# Interface substitutions in a minibinder against a stress-response A/B barrel protein

The target was a stress-response A/B barrel domain-containing protein from Ceratobasidiaceae.

Target sequence: MIIHIVMWKLKSQPADATQTQPPATFTDATATGVIQETQEQINAFKENSKREIAEALSKVPGPLSPMQFGAPLLPERSKGYEYALYSRFKDLKHLQDYAVSEAHVSVVNKVVKPRTEESLAYDIEVPDDA

Starting minibinder sequence: QYKFPRPPKSDDEYYRASMEALREAIRRRNGGKPFSEEDEEELRRLMYELTQYSMSEFKRLIEELLERYFSQ

All structures and binding outcomes described here were computed by a structure prediction model, and none was measured experimentally.

## Binder helix 1 and the surface around target E102

The first variant carried Y15I in binder helix 1, where the tyrosine had hydrogen-bonded to the backbone of target V100 and rested against V100, E102 and V105. Predicted affinity was far lower than for the starting design, which remained the running best. The variant could not be placed reliably on the target. Isoleucine is shorter and lacks both the ring and the hydroxyl, so it probably could not replace the tyrosine's combination of packing and hydrogen bonding.

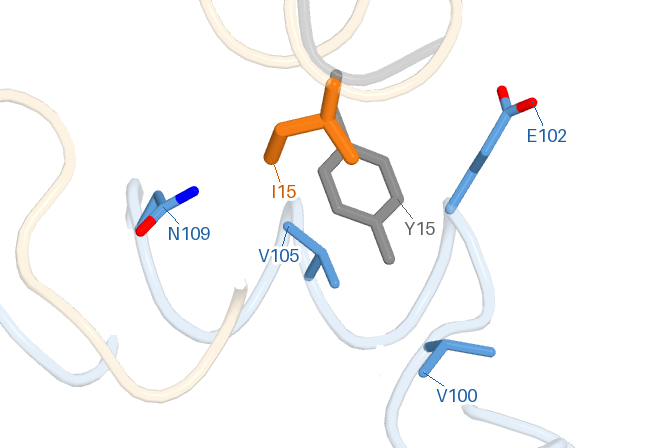
Y15I, laid onto the earlier design's pose, with the old side chain in gray, the new one in orange and target V100, E102, V105 and N109 in blue. The close-ups each come from a single predicted structure, whose polar contacts are dashed; the discussion ignores those that don't recur across predictions.

At the next binder position, R16V replaced an arginine that lay against target E102 and formed a salt bridge with it. This variant was a much poorer predicted binder and was dropped. Its bound arrangement was uncertain, plausibly because a short, neutral valine could neither reach the glutamate nor complement its charge.

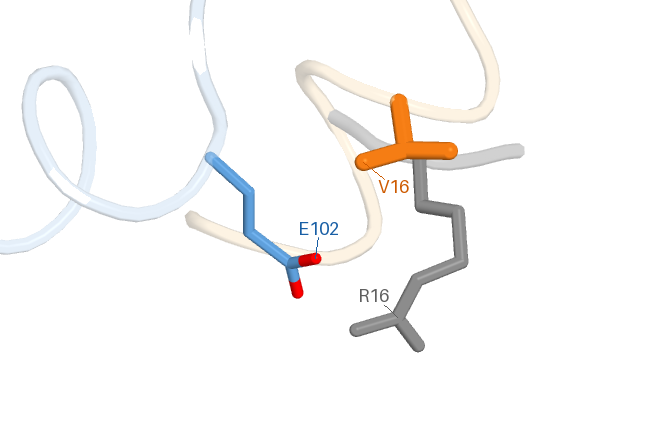
Binder substitution R16V beside target E102.

## Binder helix 2 and the following loop

Y48W enlarged an aromatic side chain in binder helix 2 that contacted target Q96, A99 and V100. Predicted affinity was essentially unchanged, and the tyrosine was kept. Tryptophan retained those partners and also reached target L92 and L95, while binder T51 gained packing against target V105 and a backbone hydrogen bond to target K113. The contacts did not explain why this broader footprint brought no benefit.

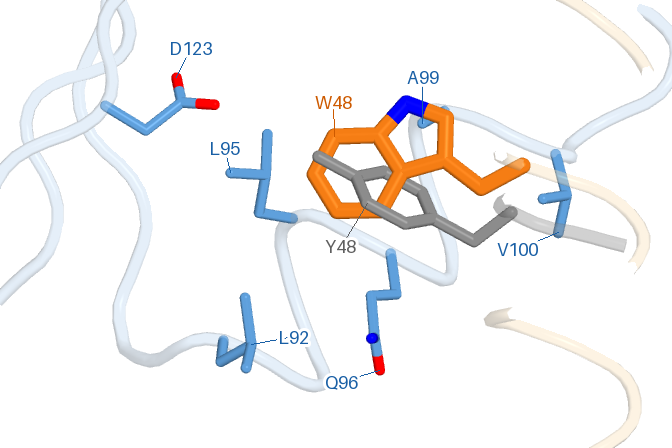
Y48W among target L92, L95, Q96, A99, V100 and D123.

In the binder loop after helix 2, S54D replaced a serine that only grazed target K113. The variant outperformed the starting design in silico and became the running best. The new aspartate formed a salt bridge with K113, suggesting that a negative charge here turned a marginal contact into a useful electrostatic one. D54 was carried forward.

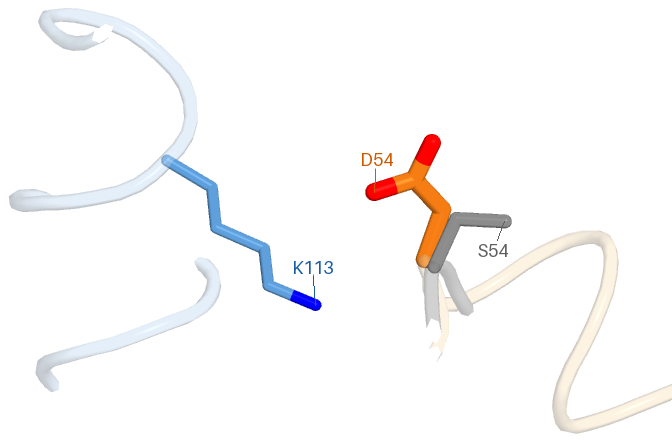
S54D next to target K113.

On this background, Y48F removed the hydroxyl from the binder ring that lay over target Q96, A99 and V100. The predicted effect was neutral, so the running best kept Y48. Phenylalanine touched the same residues, which implied that the ring supplied the useful packing and the hydroxyl added little.

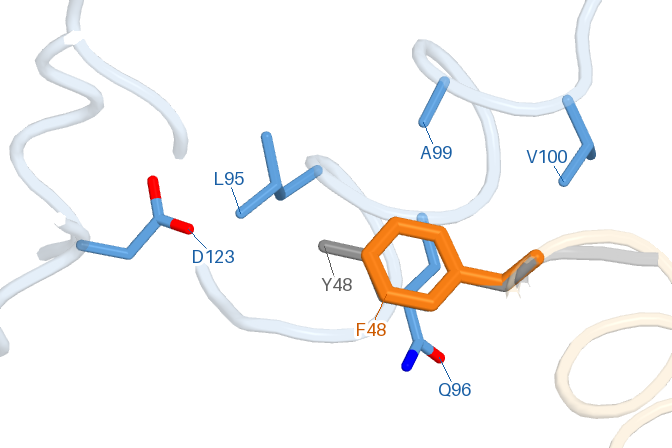
Y48F with target L95, Q96, A99, V100 and D123.

One turn earlier in binder helix 2, R44G removed a side chain that contacted target K93, Q96 and D97 and hydrogen-bonded to Q96, with its positive charge close to that of K93. Predicted affinity was much lower, and the substitution was discarded. No dependable complex emerged. Any relief of charge repulsion was presumably outweighed by the loss of the arginine's contacts, and glycine may also have destabilized the helix.

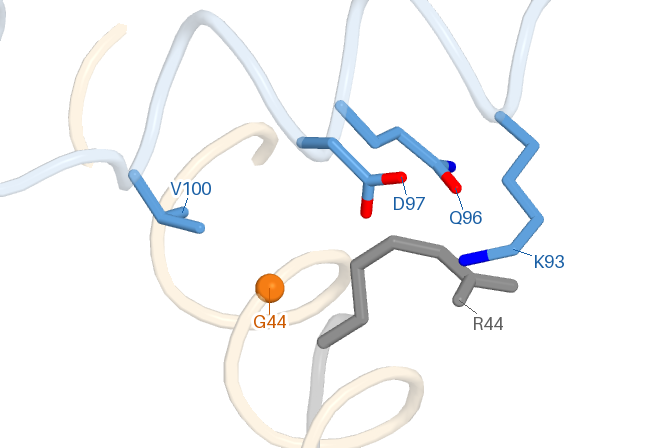
R44G opposite target K93, Q96, D97 and V100.

## Binder helices 1 and 2, at and away from target V100

Y14F altered a tyrosine in binder helix 1 that had no persistent contact with the target. The variant performed about as well in silico as the running best and was not adopted. The phenylalanine likewise made no lasting contact, consistent with a position outside the interface. Binder R44 gained a salt bridge with target D97 in this model, without evident benefit.

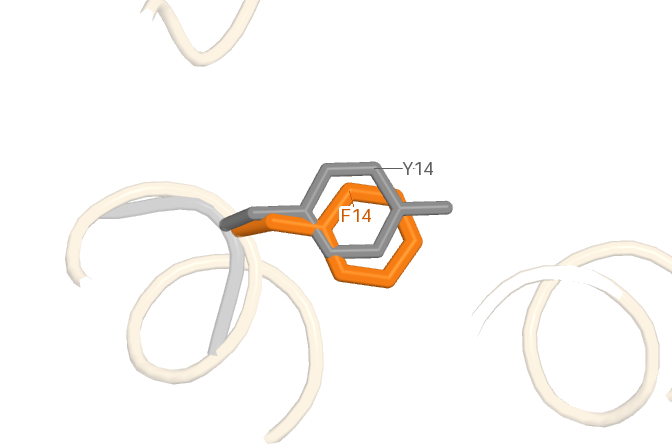
Y14F in the binder, with no target residue near enough to be drawn.

T51I changed a threonine in binder helix 2 that made only glancing contact with target V105. Predicted affinity was higher, and this variant, carrying both I51 and D54, became the running best. The isoleucine settled against target A99 and V100. Like threonine, it is β-branched, but it has an ethyl group in place of the hydroxyl, and the added nonpolar surface probably suited these hydrophobic residues better.

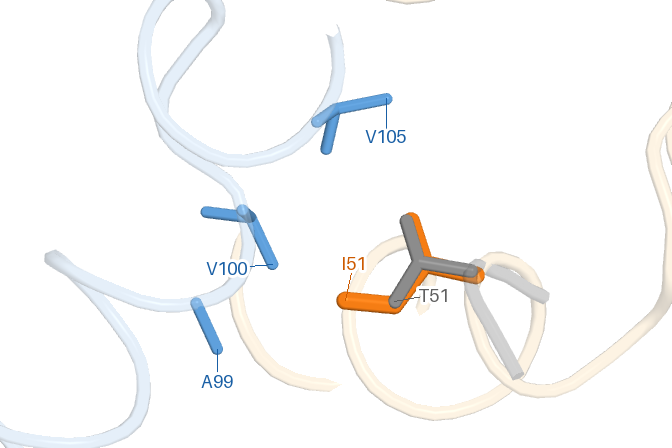
T51I alongside target A99, V100 and V105.

Y48F was then tested with I51 present, the binder tyrosine still contacting target Q96, A99 and V100. The variant was a comparable predicted binder, and Y48 stayed. Phenylalanine kept target Q96 and A99 but no longer packed against V100. The hydroxyl again appeared dispensable, and coverage of V100 by other binder residues may have made the lost contact unimportant.

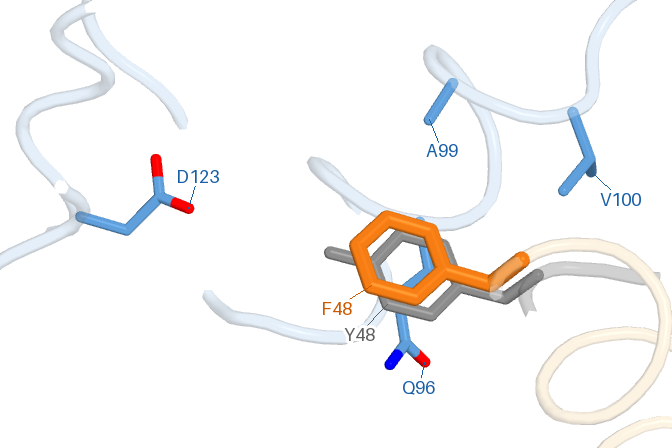
Y48F near target Q96, A99, V100 and D123.

In binder helix 1, M19K put a charged side chain in place of a methionine that leaned on target V100 in the running best. Predicted affinity hardly moved, and the methionine was retained. The lysine had no stable partner on the target, so the methionine's contact seemed to be a peripheral one that contributed little.

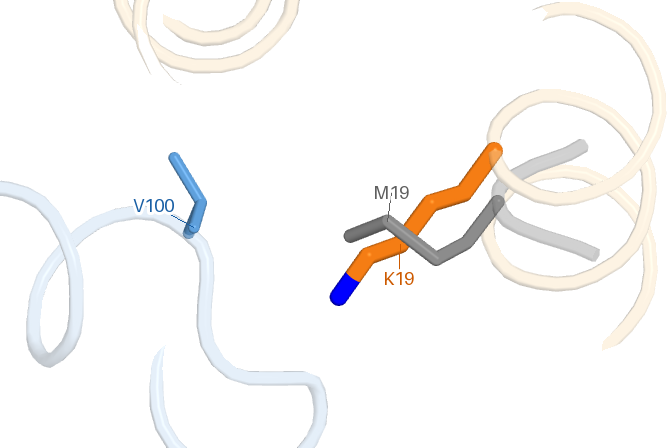
M19K and target V100.

Y15I was revisited in the design containing I51 and D54, where the binder tyrosine still hydrogen-bonded to the target V100 backbone and touched V100, E102 and V105. The predicted effect was strongly negative, leaving the running best unchanged. As before, the model found no convincing binding mode. The contacts acquired in helix 2 and the loop apparently could not compensate for the missing tyrosine.

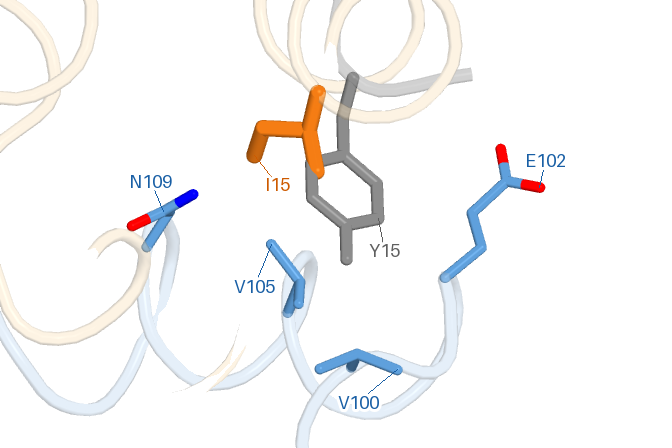
Y15I facing target V100, E102, V105 and N109.

## Binder position 44 and target K93, Q96 and D97

R44D reversed the charge of the binder arginine that lay along target K93, Q96 and D97, close to the like charge of K93. The variant underperformed severely in silico and was rejected. Its position on the target was not well defined. Although aspartate could in principle attract K93, it was probably too short to reproduce the arginine's packing, and it may have been repelled by D97.

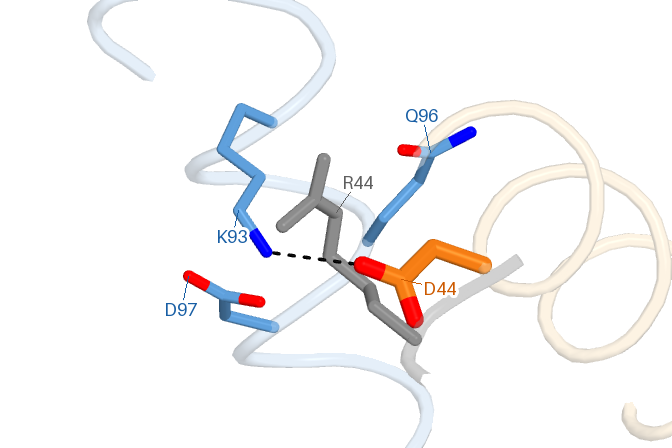
R44D across from target K93, Q96 and D97.

R44Q exchanged the same arginine for a neutral, polar side chain of intermediate length, again opposite target K93, Q96 and D97. The result was a far poorer predicted binder, and R44 was kept. No trustworthy bound structure was obtained. Glutamine is comfortable in helices and carries no negative charge, so neither helix destabilization nor repulsion by D97 could account for every result at this position. The simplest shared explanation was a need for arginine's reach, its positively charged guanidinium group, or both.

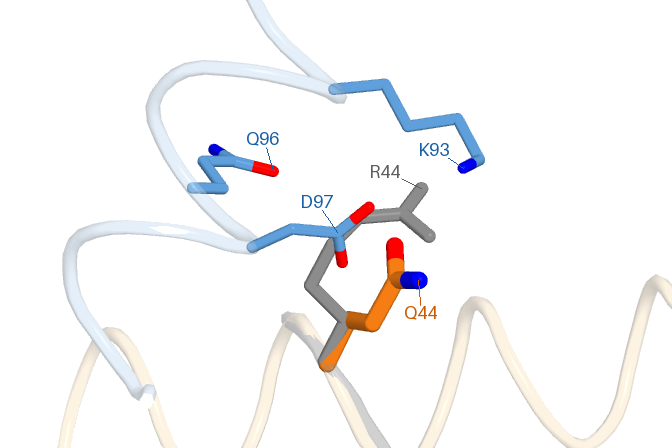
R44Q, superimposed on the earlier design's pose, with target K93, Q96 and D97.

## Binder positions 12 and 48, facing target K110 and Q96

D12L introduced a hydrophobic residue into binder helix 1, where the aspartate had formed a hydrogen bond with target S106 and a salt bridge with target K110. Predicted affinity was lower, and the substitution was not retained. Leucine made neither interaction and merely brushed target E102. A nonpolar side chain seemed to have little to gain on this polar stretch of the target.

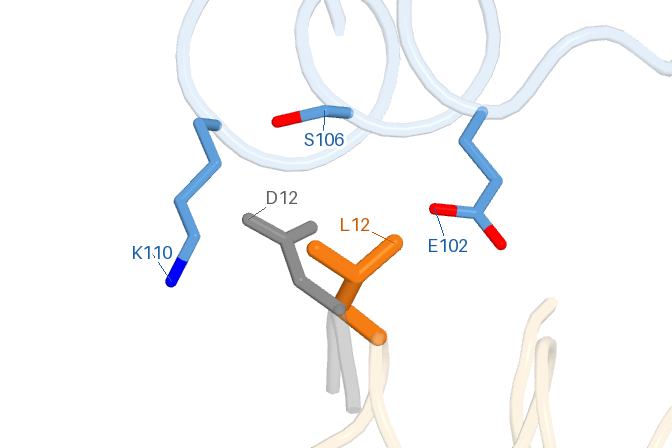
D12L near target E102, S106 and K110.

Y48W was next examined with I51 and D54 in place, replacing the binder tyrosine that covered target Q96, A99 and V100. The variant underperformed the running best in silico and was set aside. Tryptophan contacted target L92 and Q96 but lost A99 and V100, while binder I51 gained contact with target V105. The same substitution had been neutral in the starting design. One possible explanation was that I51, a helical turn away, left less room for the large indole over A99 and V100, although the two backgrounds also differed at position 54.

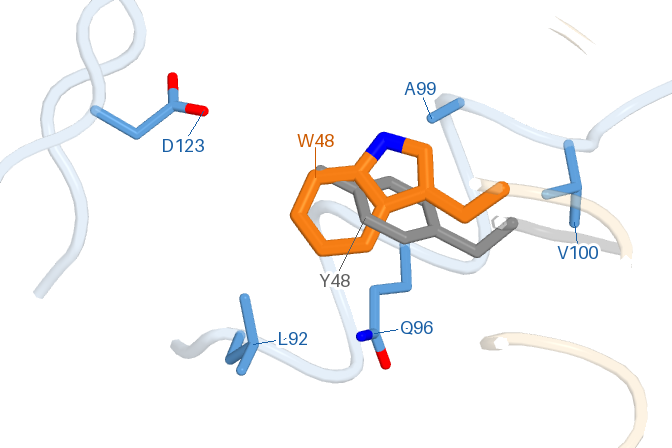
Y48W with target L92, Q96, A99, V100 and D123.

D12E preserved the charge of the binder aspartate that engaged target S106 and K110, while lengthening it by one methylene group. The predicted effect was negative, and D12 remained. Glutamate lay against K110 and kept the salt bridge, but the hydrogen bond to S106 was gone. Together with D12L, this suggested that charge alone was insufficient and that aspartate had the length needed to engage both partners.

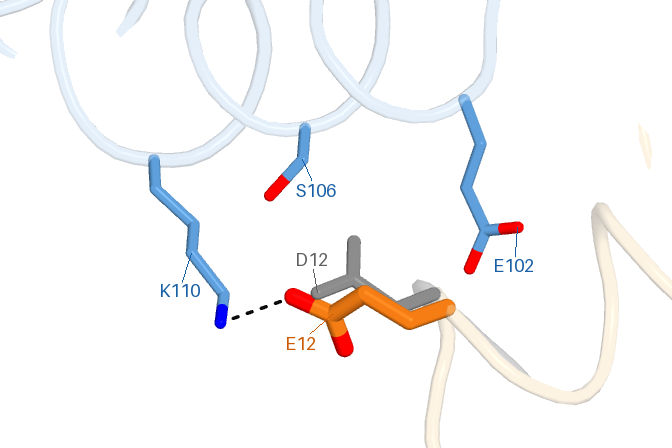
D12E beside target E102, S106 and K110.

## The target surface from Q96 to V105

Y15L placed leucine at the binder position where tyrosine contacted target V100, E102 and V105 and hydrogen-bonded to the V100 backbone. Predicted affinity was far lower, and the running best stood. The model could not settle on a bound orientation. Because leucine favors helices and is not β-branched, the earlier isoleucine results were unlikely to reflect branching alone. Loss of the ring, the hydroxyl or both fitted every variant at this position, though none separated those contributions.

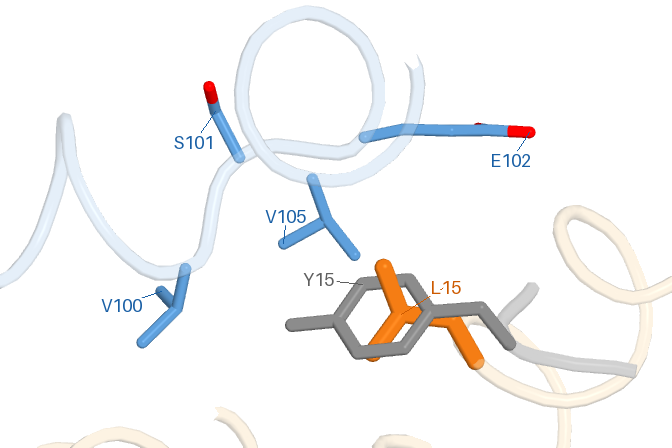
Y15L amid target V100, S101, E102 and V105.

Y48R swapped the binder ring lying on target Q96, A99 and V100 for a flexible, positively charged side chain. This variant was a much poorer predicted binder and was not carried forward. It yielded no reliable interface to inspect. Arginine was probably ill suited to partial burial against the nonpolar A99 and V100, whereas the aromatic replacements had been either tolerated or less damaging.

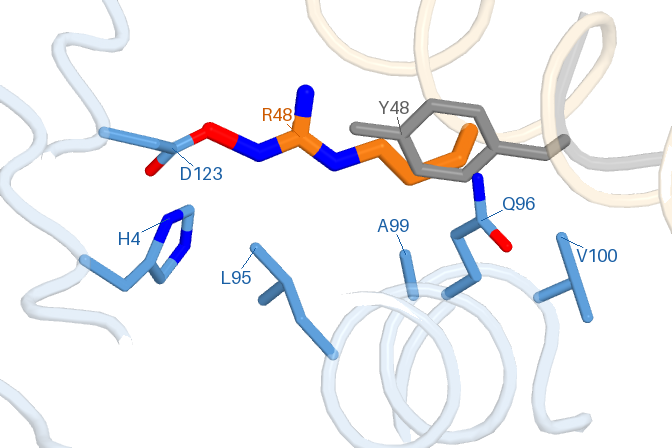
Y48R surrounded by target H4, L95, Q96, A99, V100 and D123.

R16Y replaced the binder arginine that packed against and formed a salt bridge with target E102 by a large, neutral aromatic residue. The variant underperformed by a wide margin in silico, and R16 was retained. Its docking geometry was unresolved. Since both a small valine and a bulky, hydrogen-bonding tyrosine fared badly here, charge pairing with E102 was probably more important than side-chain volume.

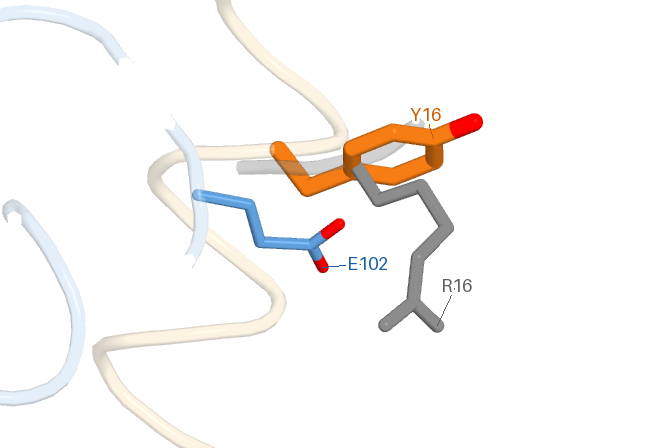
R16Y opposite target E102.

## The complete interface

The best design overall combined S54D and T51I, and its predicted affinity was far higher than that of the starting design. Each substitution had given a predicted gain when introduced in its own step. The final interface was modelled with confidence, although the salt bridge from binder D54 to target K113, seen when that substitution was made, was not among its contacts.

Final minibinder sequence: QYKFPRPPKSDDEYYRASMEALREAIRRRNGGKPFSEEDEEELRRLMYELIQYDMSEFKRLIEELLERYFSQ

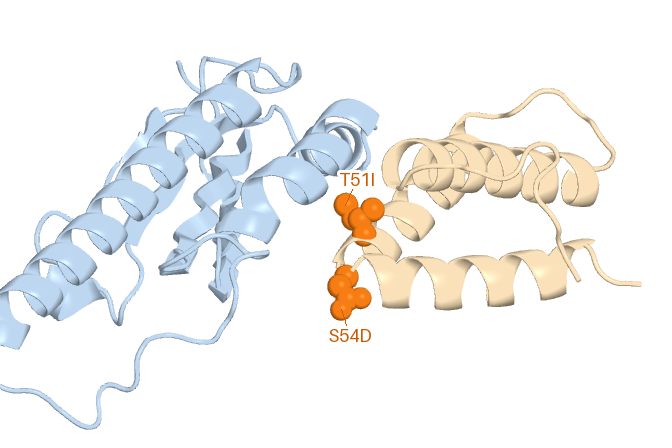
The whole final complex, with the target in pale blue, the binder in pale orange and the side chains changed by T51I and S54D as orange spheres.

Taken together, the predictions favored a binder that covered the nonpolar patch at target A99 and V100 and matched the polar residues on either side. On the binder, this meant tyrosine at position 15, for its packing and its hydrogen bond to the target backbone, tyrosine or phenylalanine at 48, and the hydrophobic isoleucine at 51. Binder M47 also contacted target V100 but was never varied. Around this center, the preferred binder residues were arginine at 16 opposite target E102, arginine at 44 along target K93, Q96 and D97, and a short, acidic aspartate at 12 for target S106 and K110. Aspartate was also favored at binder position 54, though its pairing with target K113 was less certain.

The predictions argued against aliphatic replacements for binder Y15, neutral residues at 16, shorter neutral or acidic residues at 44, and a longer or nonpolar residue at 12. At binder position 48 they disfavored arginine, and also tryptophan once I51 and D54 were present. Binder positions 14 and 19 tolerated the one substitution tried at each. Neither a broader footprint nor the removal of an apparent charge clash was enough to raise predicted affinity. The gains came where a residue that scarcely reached the target was given chemistry to match the surface beside it.